# Designing a minibinder for the toxin HicA

The target is the toxin HicA from Candidatus Buchananbacteria, or possibly one domain of it.

Target sequence: MGHYANVKSKKFIRFLKALANKNPDLELSGGGRHPYKLACIHNGESIPIPSGHAEINKHIVKDIKDYLVEWGICSEEYFDNSV

The starting binder has 94 residues: MSRATRRARRRVKRRVRRALRYLKRLRPKASRKLRKLIRTNRKKLRKLLRAAKAGRESLETYLVYIGFVKRMMAFFRKQARKAGIVVADDGDDD

In silico complex, binder last:
């Protein structure tokens, strides 16, 4: 079943903001009129985070988890306990 | 400041300085795209160095900074290898 089926958008953005604040590798940009975007500053890659819904698509949540784990920002266990 | 925190702080300074030297050597040989990434990462390295010099961060924060430098250097070393660029590398000393 979907591991990230009920991830609330506001909570998820709050988590990403805290993570980016702690980890200089990450920049979270956007908000207001623009969608949020999570970027790794080393390689310049970014993942847009959709807005306009109360919950985030589970596949996007998984993509962001895979990104953070691949880059060593956090463990999968830490991510799963935080969302 | 604890002994462990002072050690981590010194490691941050050492690793950041080595990283800045490496990026300075790499930049003139790098593509335009890679130079943009070098510029962005050098800005962050300088901020980390200033924070380490000020000496007001926690042990946890200094360990996070060490991780940042390790990941950044792994990326740029890989890019240099892919591009066939050879530059002097002071290594990773702990």
């Amino acid at each position: 079943m979907g591991h990230y089926a009920n991830v609330k958008s506001k909570k998820f953005i709050r988590f990403l903001k805290a993570l980016a604040n702690k980890n200089p590798d990450l920049e979270l940009s956007g908000g207001g009129r623009h969608p949020y975007k999570l970027a790794c500053i080393h390689n310049g890659e970014s993942i847009p985070i959709p807005s306009g819904h109360a919950e985030i698509n589970k596949h996007i949540v998984k993509d962001i988890k895979d990104y953070l784990v691949e880059w060593g920002i956090c463990s999968e266990e830490y991510f799963d306990n935080s969302v | 400041m604890s002994r462990a925190t002072r050690r981590a702080r010194r490691r941050v300074k050492r690793r950041v300085r080595r990283a800045l030297r490496y990026l300075k050597r790499l930049r003139p040989k790098a593509s335009r795209k890679l130079r943009k990434l070098i510029r962005t990462n050098r800005k962050k390295l300088r901020k980390l160095l200033r924070a380490a010099k000020a000496g007001r961060e926690s042990l946890e924060t200094y360990l996070v900074y060490i991780g940042f430098v390790k990941r950044m250097m792994a990326f740029f070393r890989k890019q240099a290898r892919k591009a066939g660029i050879v530059v002097a590398d002071d290594g990773d000393d702990d």

The site centers on two stretches of target loop, Asn23 to Asp25 and Ile41 to Asn43, which face the binder's second and third helices. Each variant makes one substitution in the binder and is compared with the parent sequence, the best design up to that point. All structures and binding outcomes here are computed, not measured.

## Leucine in place of Phe68

Phe68, on helix 3, rests against the target's Pro24, Asp25, Ile41 and His42. What does leucine here do to affinity?

Result: It sharply lowers predicted affinity, and the variant has no reliable placement on the target. Leucine may be too small to bridge the two loops.

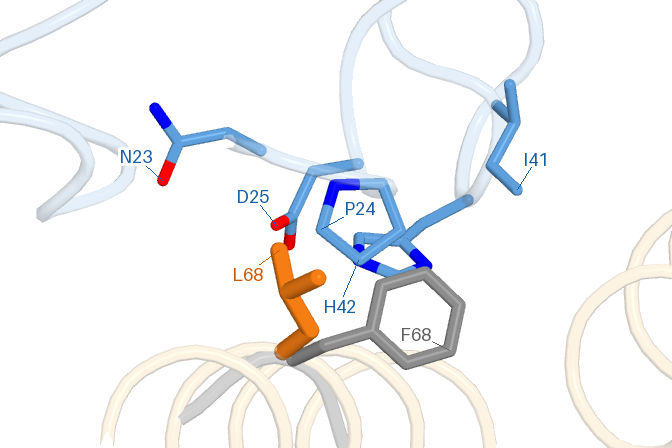
Leucine in place of Phe68, overlaid on the parent's pose near target Pro24, Asp25, Ile41 and His42, with the old side chain gray, the new one orange and the target's residues blue. The close-ups each come from a single predicted structure, whose polar contacts are dashed; the description keeps to bonds found in a majority of the models.

## Alanine in place of Leu45

Leu45, on helix 2, makes no lasting contact with the target. Does alanine here impair binding?

Result: No, predicted binding improves greatly, and this variant becomes the parent sequence. Ala45 makes no steady contact either, and the binder's Tyr65 loses touch with target Pro24, so the contacts don't explain the gain.

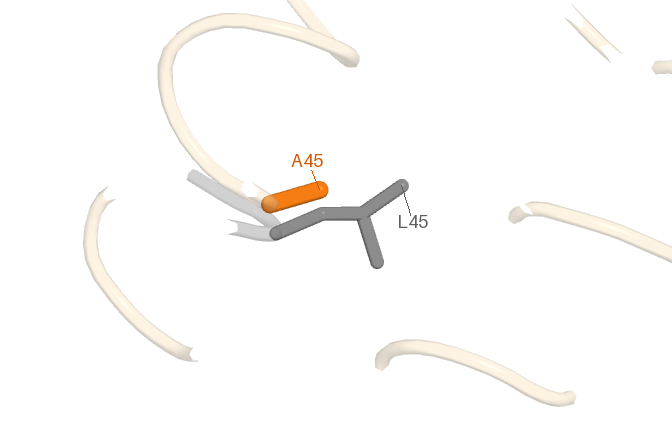
Alanine in place of Leu45, with no target residue close enough to draw.

## Glutamine in place of Leu37

Leu37, on helix 2, leans on target Asn43. Does glutamine affect binding?

Result: It seems to: modelled binding weakens greatly. Glutamine hydrogen-bonds to that asparagine's backbone, but the binder's Lys44 and Phe68 both lose target Ile41. The new bond probably cannot repay the lost packing.

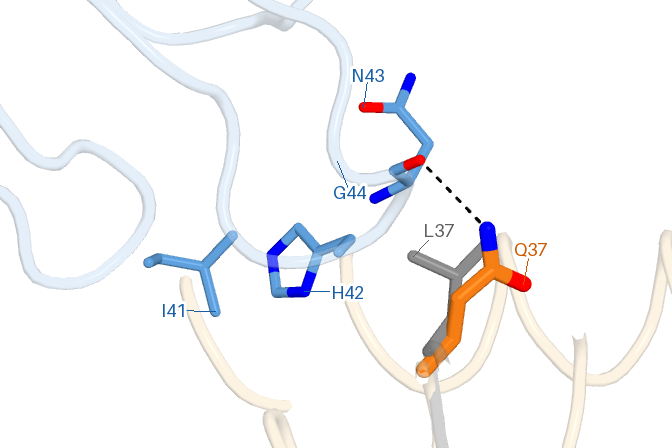
Glutamine in place of Leu37, beside target Ile41, His42 and Asn43.

## Leucine in place of Phe68, with Ala45 present

In the new parent, Phe68 still spans both target loops. Does leucine hurt binding in this background?

Result: Yes, predicted binding suffers badly. Leucine keeps the target's Pro24, Asp25 and His42 but misses Ile41, suggesting that the ring's reach matters.

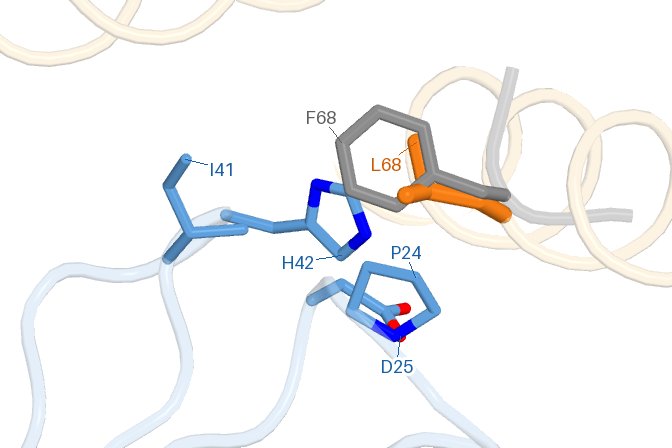
Leucine in place of Phe68, beside target Pro24, Asp25, Ile41 and His42.

## Threonine in place of Phe68

What does trading that same loop-spanning ring for small, polar threonine do to affinity?

Result: Computed affinity drops steeply. Threonine touches target Pro24 and hydrogen-bonds to target Asp25, and the binder's Tyr65 regains Pro24. But position 68 no longer reaches the target's Ile41 or His42, which is the likely cost.

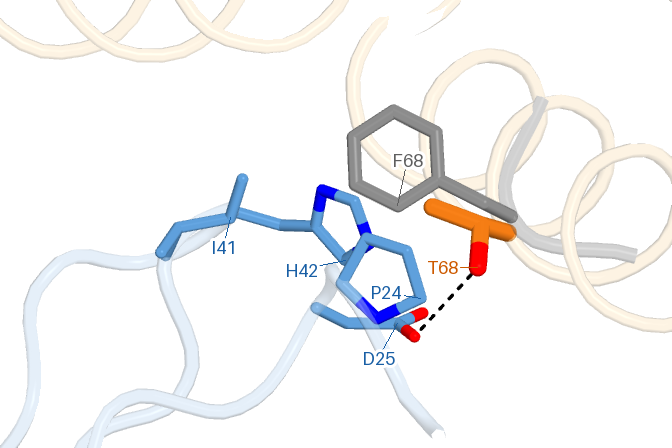
Threonine in place of Phe68, beside target Pro24, Asp25, Ile41 and His42.

## Arginine in place of Met72

Met72, on helix 3, lies against target His42. Does arginine impair binding?

Result: Yes, predicted binding is severely impaired, and the binder's position becomes uncertain. A bulky, charged group may fit poorly where methionine meets the histidine ring.

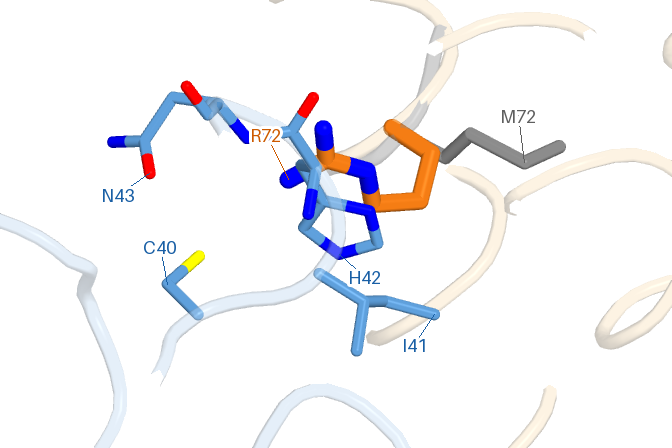
Arginine in place of Met72, overlaid on the parent's pose near target His42 and Asn43.

## Arginine in place of Lys44

Lys44, on helix 2, contacts the target's Pro24 and Ile41. Does arginine affect binding?

Result: It seems to: predicted binding improves, and Arg44 joins Ala45 in the parent sequence. Arginine keeps both contacts and adds a hydrogen bond to the backbone of target Pro24, while the binder's Tyr65 returns to that proline. The longer side chain probably reaches the backbone without sacrificing packing.

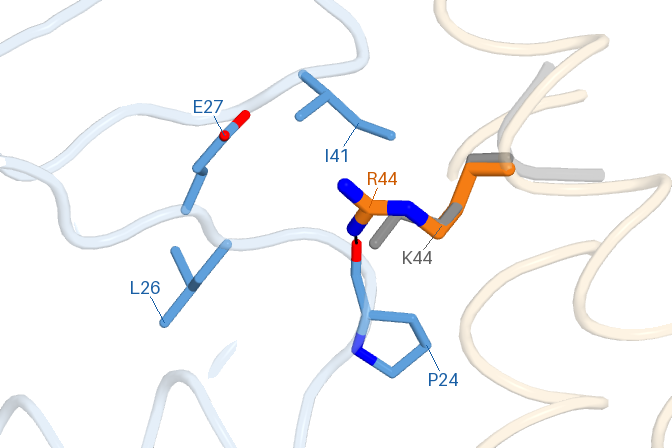
Arginine in place of Lys44, beside target Pro24, Leu26, Glu27 and Ile41.

## Lysine in place of Arg71

Arg71, on helix 3, forms a salt bridge with target Asp25 and touches target Gly72. Does lysine hurt binding?

Result: Yes, modelled binding is much weaker, with no dependable pose. Since the charge is preserved, arginine's reach and flat, forked tip probably matter.

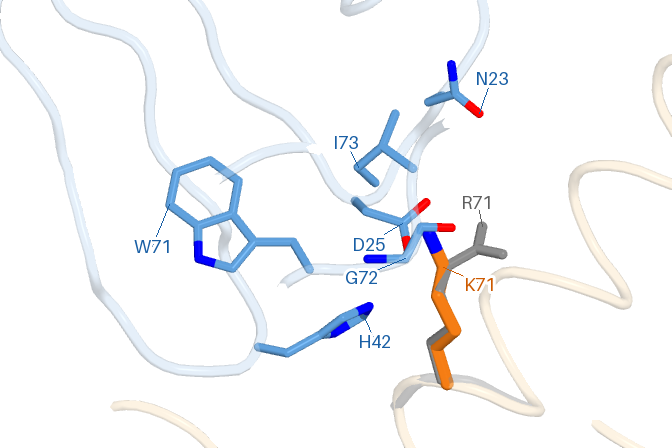
Lysine in place of Arg71, overlaid on the parent's pose near target Asp25 and Gly72.

## Arginine in place of Leu48

Leu48, on helix 2, sits against target Pro24. What does arginine do to affinity?

Result: It greatly lowers predicted affinity, leaving the arrangement of the complex in doubt. Proline's nonpolar ring likely suits a hydrophobic neighbor better than a charged one.

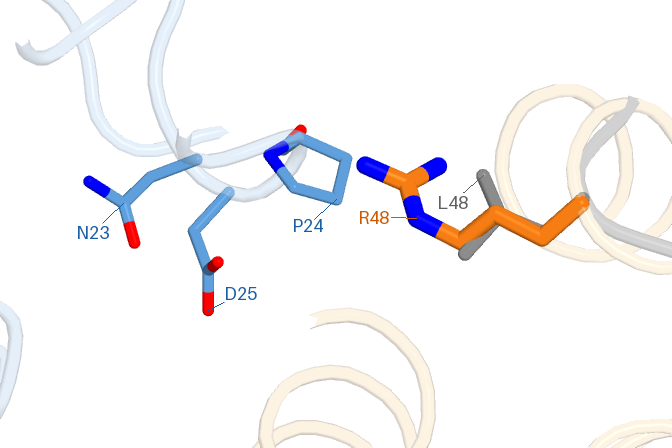
Arginine in place of Leu48, overlaid on the parent's pose near target Asn23, Pro24 and Asp25.

## Tyrosine in place of Asn41

The binder's Asn41, on helix 2, nestles against target Ile41 and hydrogen-bonds to its backbone and to target His42. Does tyrosine impair binding?

Result: Yes, predicted binding falls far, and no convincing pose emerges. A large ring probably cannot reproduce the small amide's hydrogen bonds.

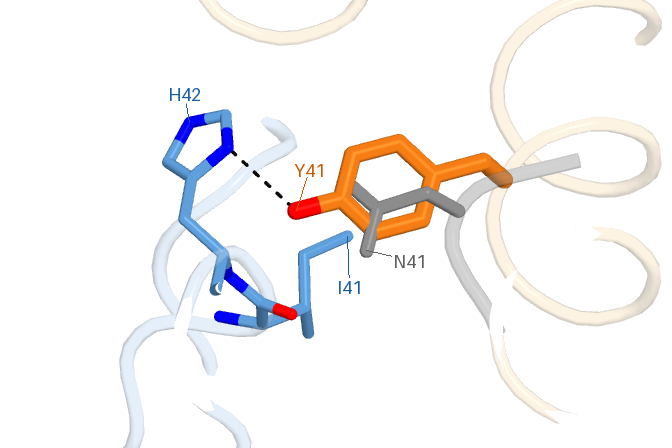
Tyrosine in place of Asn41, beside target Ile41 and His42.

## Arginine in place of Asn41

Does replacing the same asparagine, partner to the target's Ile41 and His42, with arginine affect binding?

Result: It seems to: computed binding weakens sharply, again without a trustworthy pose. Arginine can donate hydrogen bonds but is probably too long for this spot.

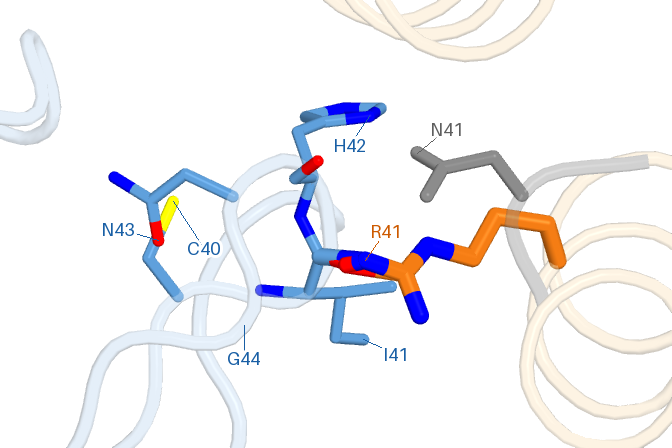
Arginine in place of Asn41, beside target Ile41, His42 and Asn43.

## Lysine in place of Phe68

Does lysine hurt binding where Phe68 covers the target's Pro24, Asp25, Ile41 and His42?

Result: Yes, predicted binding is far poorer, and the docking is uncertain. Lysine could in principle pair with the aspartate, but a thin, charged chain seems a poor stand-in for a broad ring.

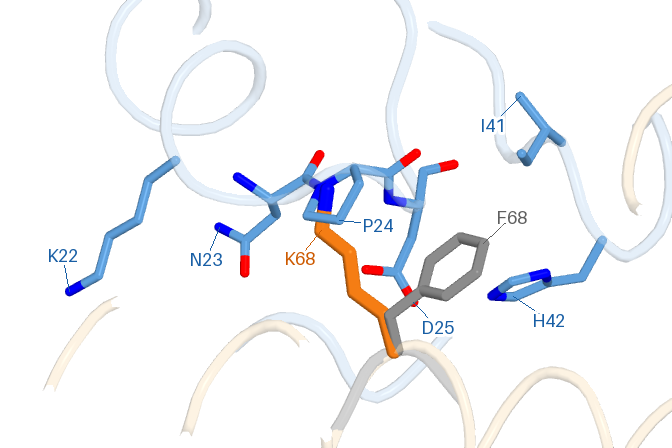
Lysine in place of Phe68, overlaid on the parent's pose near target Pro24, Asp25, Ile41 and His42.

## Leucine in place of Met72

What does swapping Met72, the neighbor of target His42, for another hydrophobic residue, leucine, do to affinity?

Result: Predicted affinity plunges, and the binder has no assured position. Hydrophobicity alone appears insufficient; methionine's flexible, unbranched shape may be what fits.

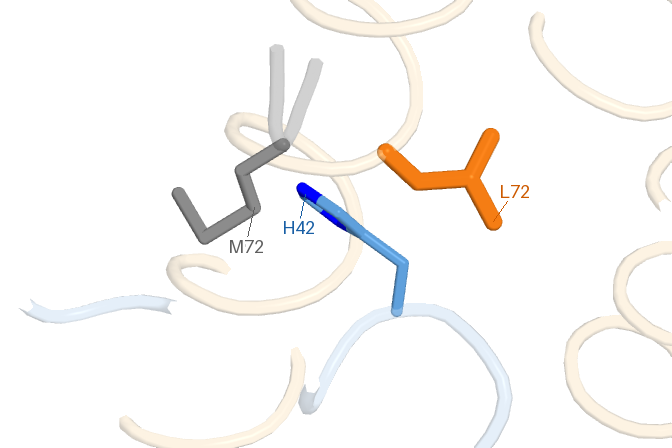
Leucine in place of Met72, beside target His42.

## Phenylalanine in place of Tyr65

Tyr65, on helix 3, touches target Pro24. Does phenylalanine impair binding?

Result: No; predicted binding is left about intact, and the parent keeps tyrosine. Phenylalanine only grazes the proline, so neither the hydroxyl nor this contact seems important.

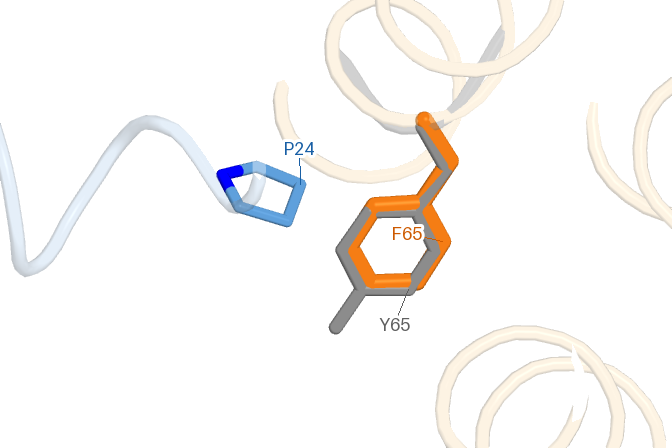
Phenylalanine in place of Tyr65, beside target Pro24.

## Asparagine in place of Met72

Does asparagine affect binding where Met72 meets target His42?

Result: It seems to: modelled binding weakens greatly, and the pose is unreliable. With arginine and leucine also faring badly, this position appears to need methionine's combination of length, flexibility and nonpolar surface.

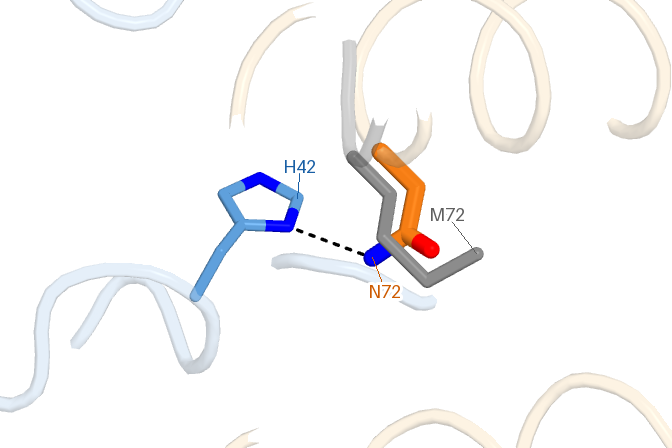
Asparagine in place of Met72, beside target His42.

## Lysine in place of Glu60

Glu60, on helix 3, formed a salt bridge with target Lys22 in the starting design but has no steady contact in the current parent. Does lysine hurt binding?

Result: Yes, predicted binding is weaker. Lys60 makes no steady contact either, so direct contacts offer no explanation, though repulsion from target Lys22 is plausible.

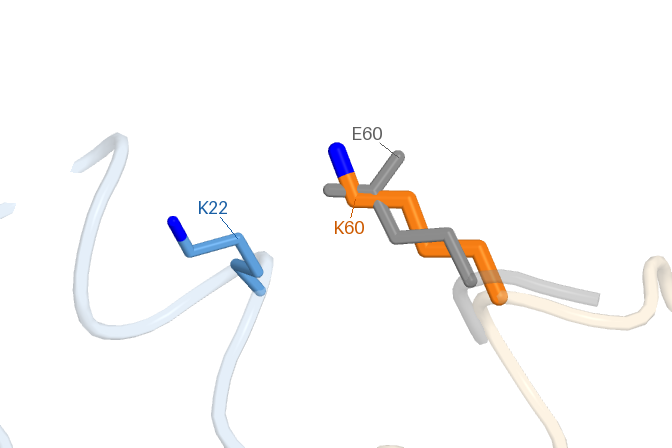
Lysine in place of Glu60, near target Lys22.

## Histidine in place of Phe68

Phe68 lies across both target loops. What does histidine's smaller, polar ring do to affinity?

Result: It lowers computed affinity considerably. Histidine keeps the target's Pro24, Asp25 and His42, and hydrogen-bonds to the aspartate's side chain and backbone. Yet it misses target Ile41, and the binder's Arg71 loses target Gly72. As with threonine, hydrogen bonds apparently cannot replace nonpolar coverage.

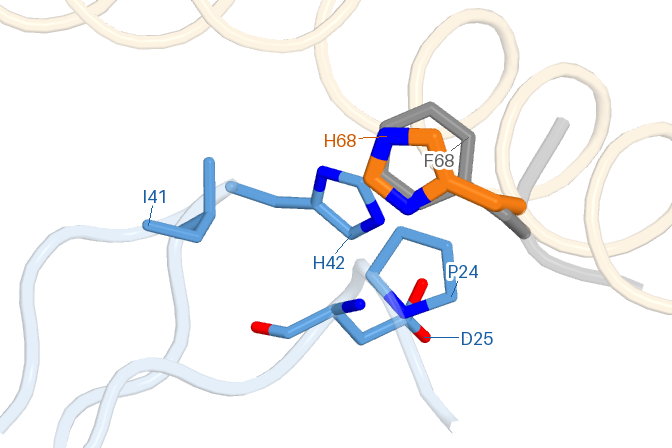
Histidine in place of Phe68, beside target Pro24, Asp25, Ile41 and His42.

## Histidine in place of Phe75

Phe75, on helix 3, rests on the target's His42 and Asn43. Does histidine impair binding?

Result: No; predicted binding is essentially unchanged, and the parent keeps phenylalanine. Histidine retains both contacts and hydrogen-bonds to the backbone of target His42. This polar patch seems to accept either ring.

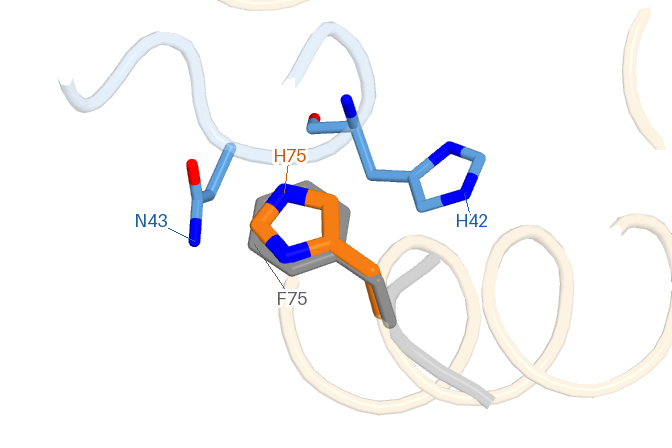
Histidine in place of Phe75, beside target His42 and Asn43.

## Asparagine in place of Phe68

Does asparagine affect binding where Phe68 contacts the target's Pro24, Asp25, Ile41 and His42?

Result: It seems to: predicted binding is far weaker, with no clear placement. A short amide likely leaves too much of that surface uncovered.

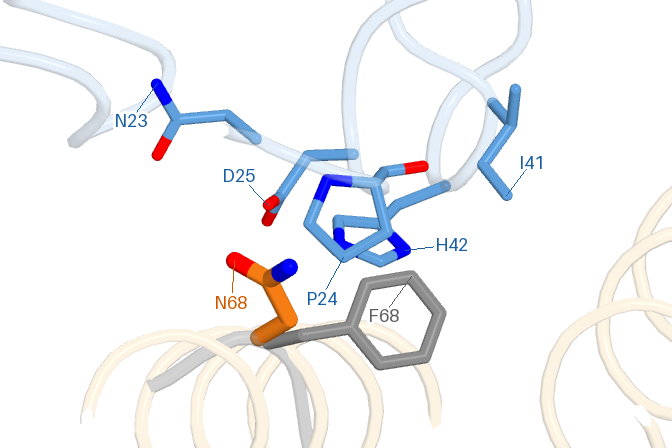
Asparagine in place of Phe68, overlaid on the parent's pose near target Pro24, Asp25, Ile41 and His42.

## The final design

The best design carries alanine in place of Leu45 and arginine in place of Lys44. It is predicted to bind far better than the starting design, with a confidently modelled interface.

Final sequence: MSRATRRARRRVKRRVRRALRYLKRLRPKASRKLRKLIRTNRKRARKLLRAAKAGRESLETYLVYIGFVKRMMAFFRKQARKAGIVVADDGDDD

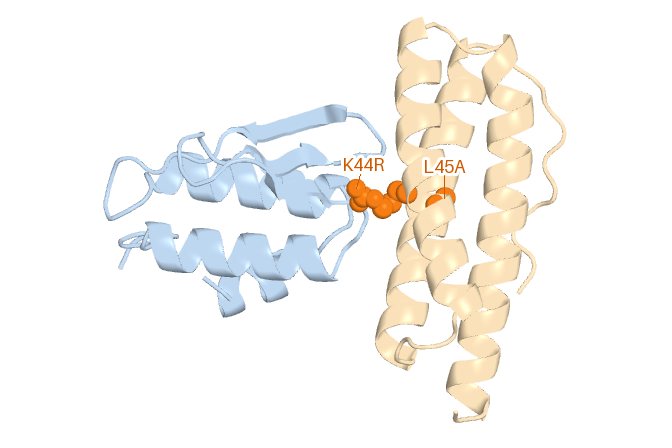
The final complex, with the target pale blue, the binder pale orange and the substituted side chains as orange spheres.

## What HicA wants from a binder

The predictions favor a binder that holds both target loops at once. On helix 3, that means phenylalanine at 68 reaching from target Pro24 to Ile41, flexible methionine at 72 against target His42, and arginine at 71 pairing with target Asp25.

On helix 2, they favor a compact asparagine at 41 for hydrogen bonds to the target's Ile41 and His42, arginine at 44 reaching the backbone of target Pro24, and nonpolar leucines at 37 and 48. Alanine beats leucine at 45, for reasons the contacts do not reveal. Binder positions 65 and 75 each tolerate the other ring tried.

The predictions argue against trading packing for a hydrogen bond, placing large side chains at binder position 41, and adding positive charge at 48, 60, 68 or 72. Even conservative swaps at 68, 71 and 72 are predicted to cost heavily, so shape appears to matter as much as chemical class.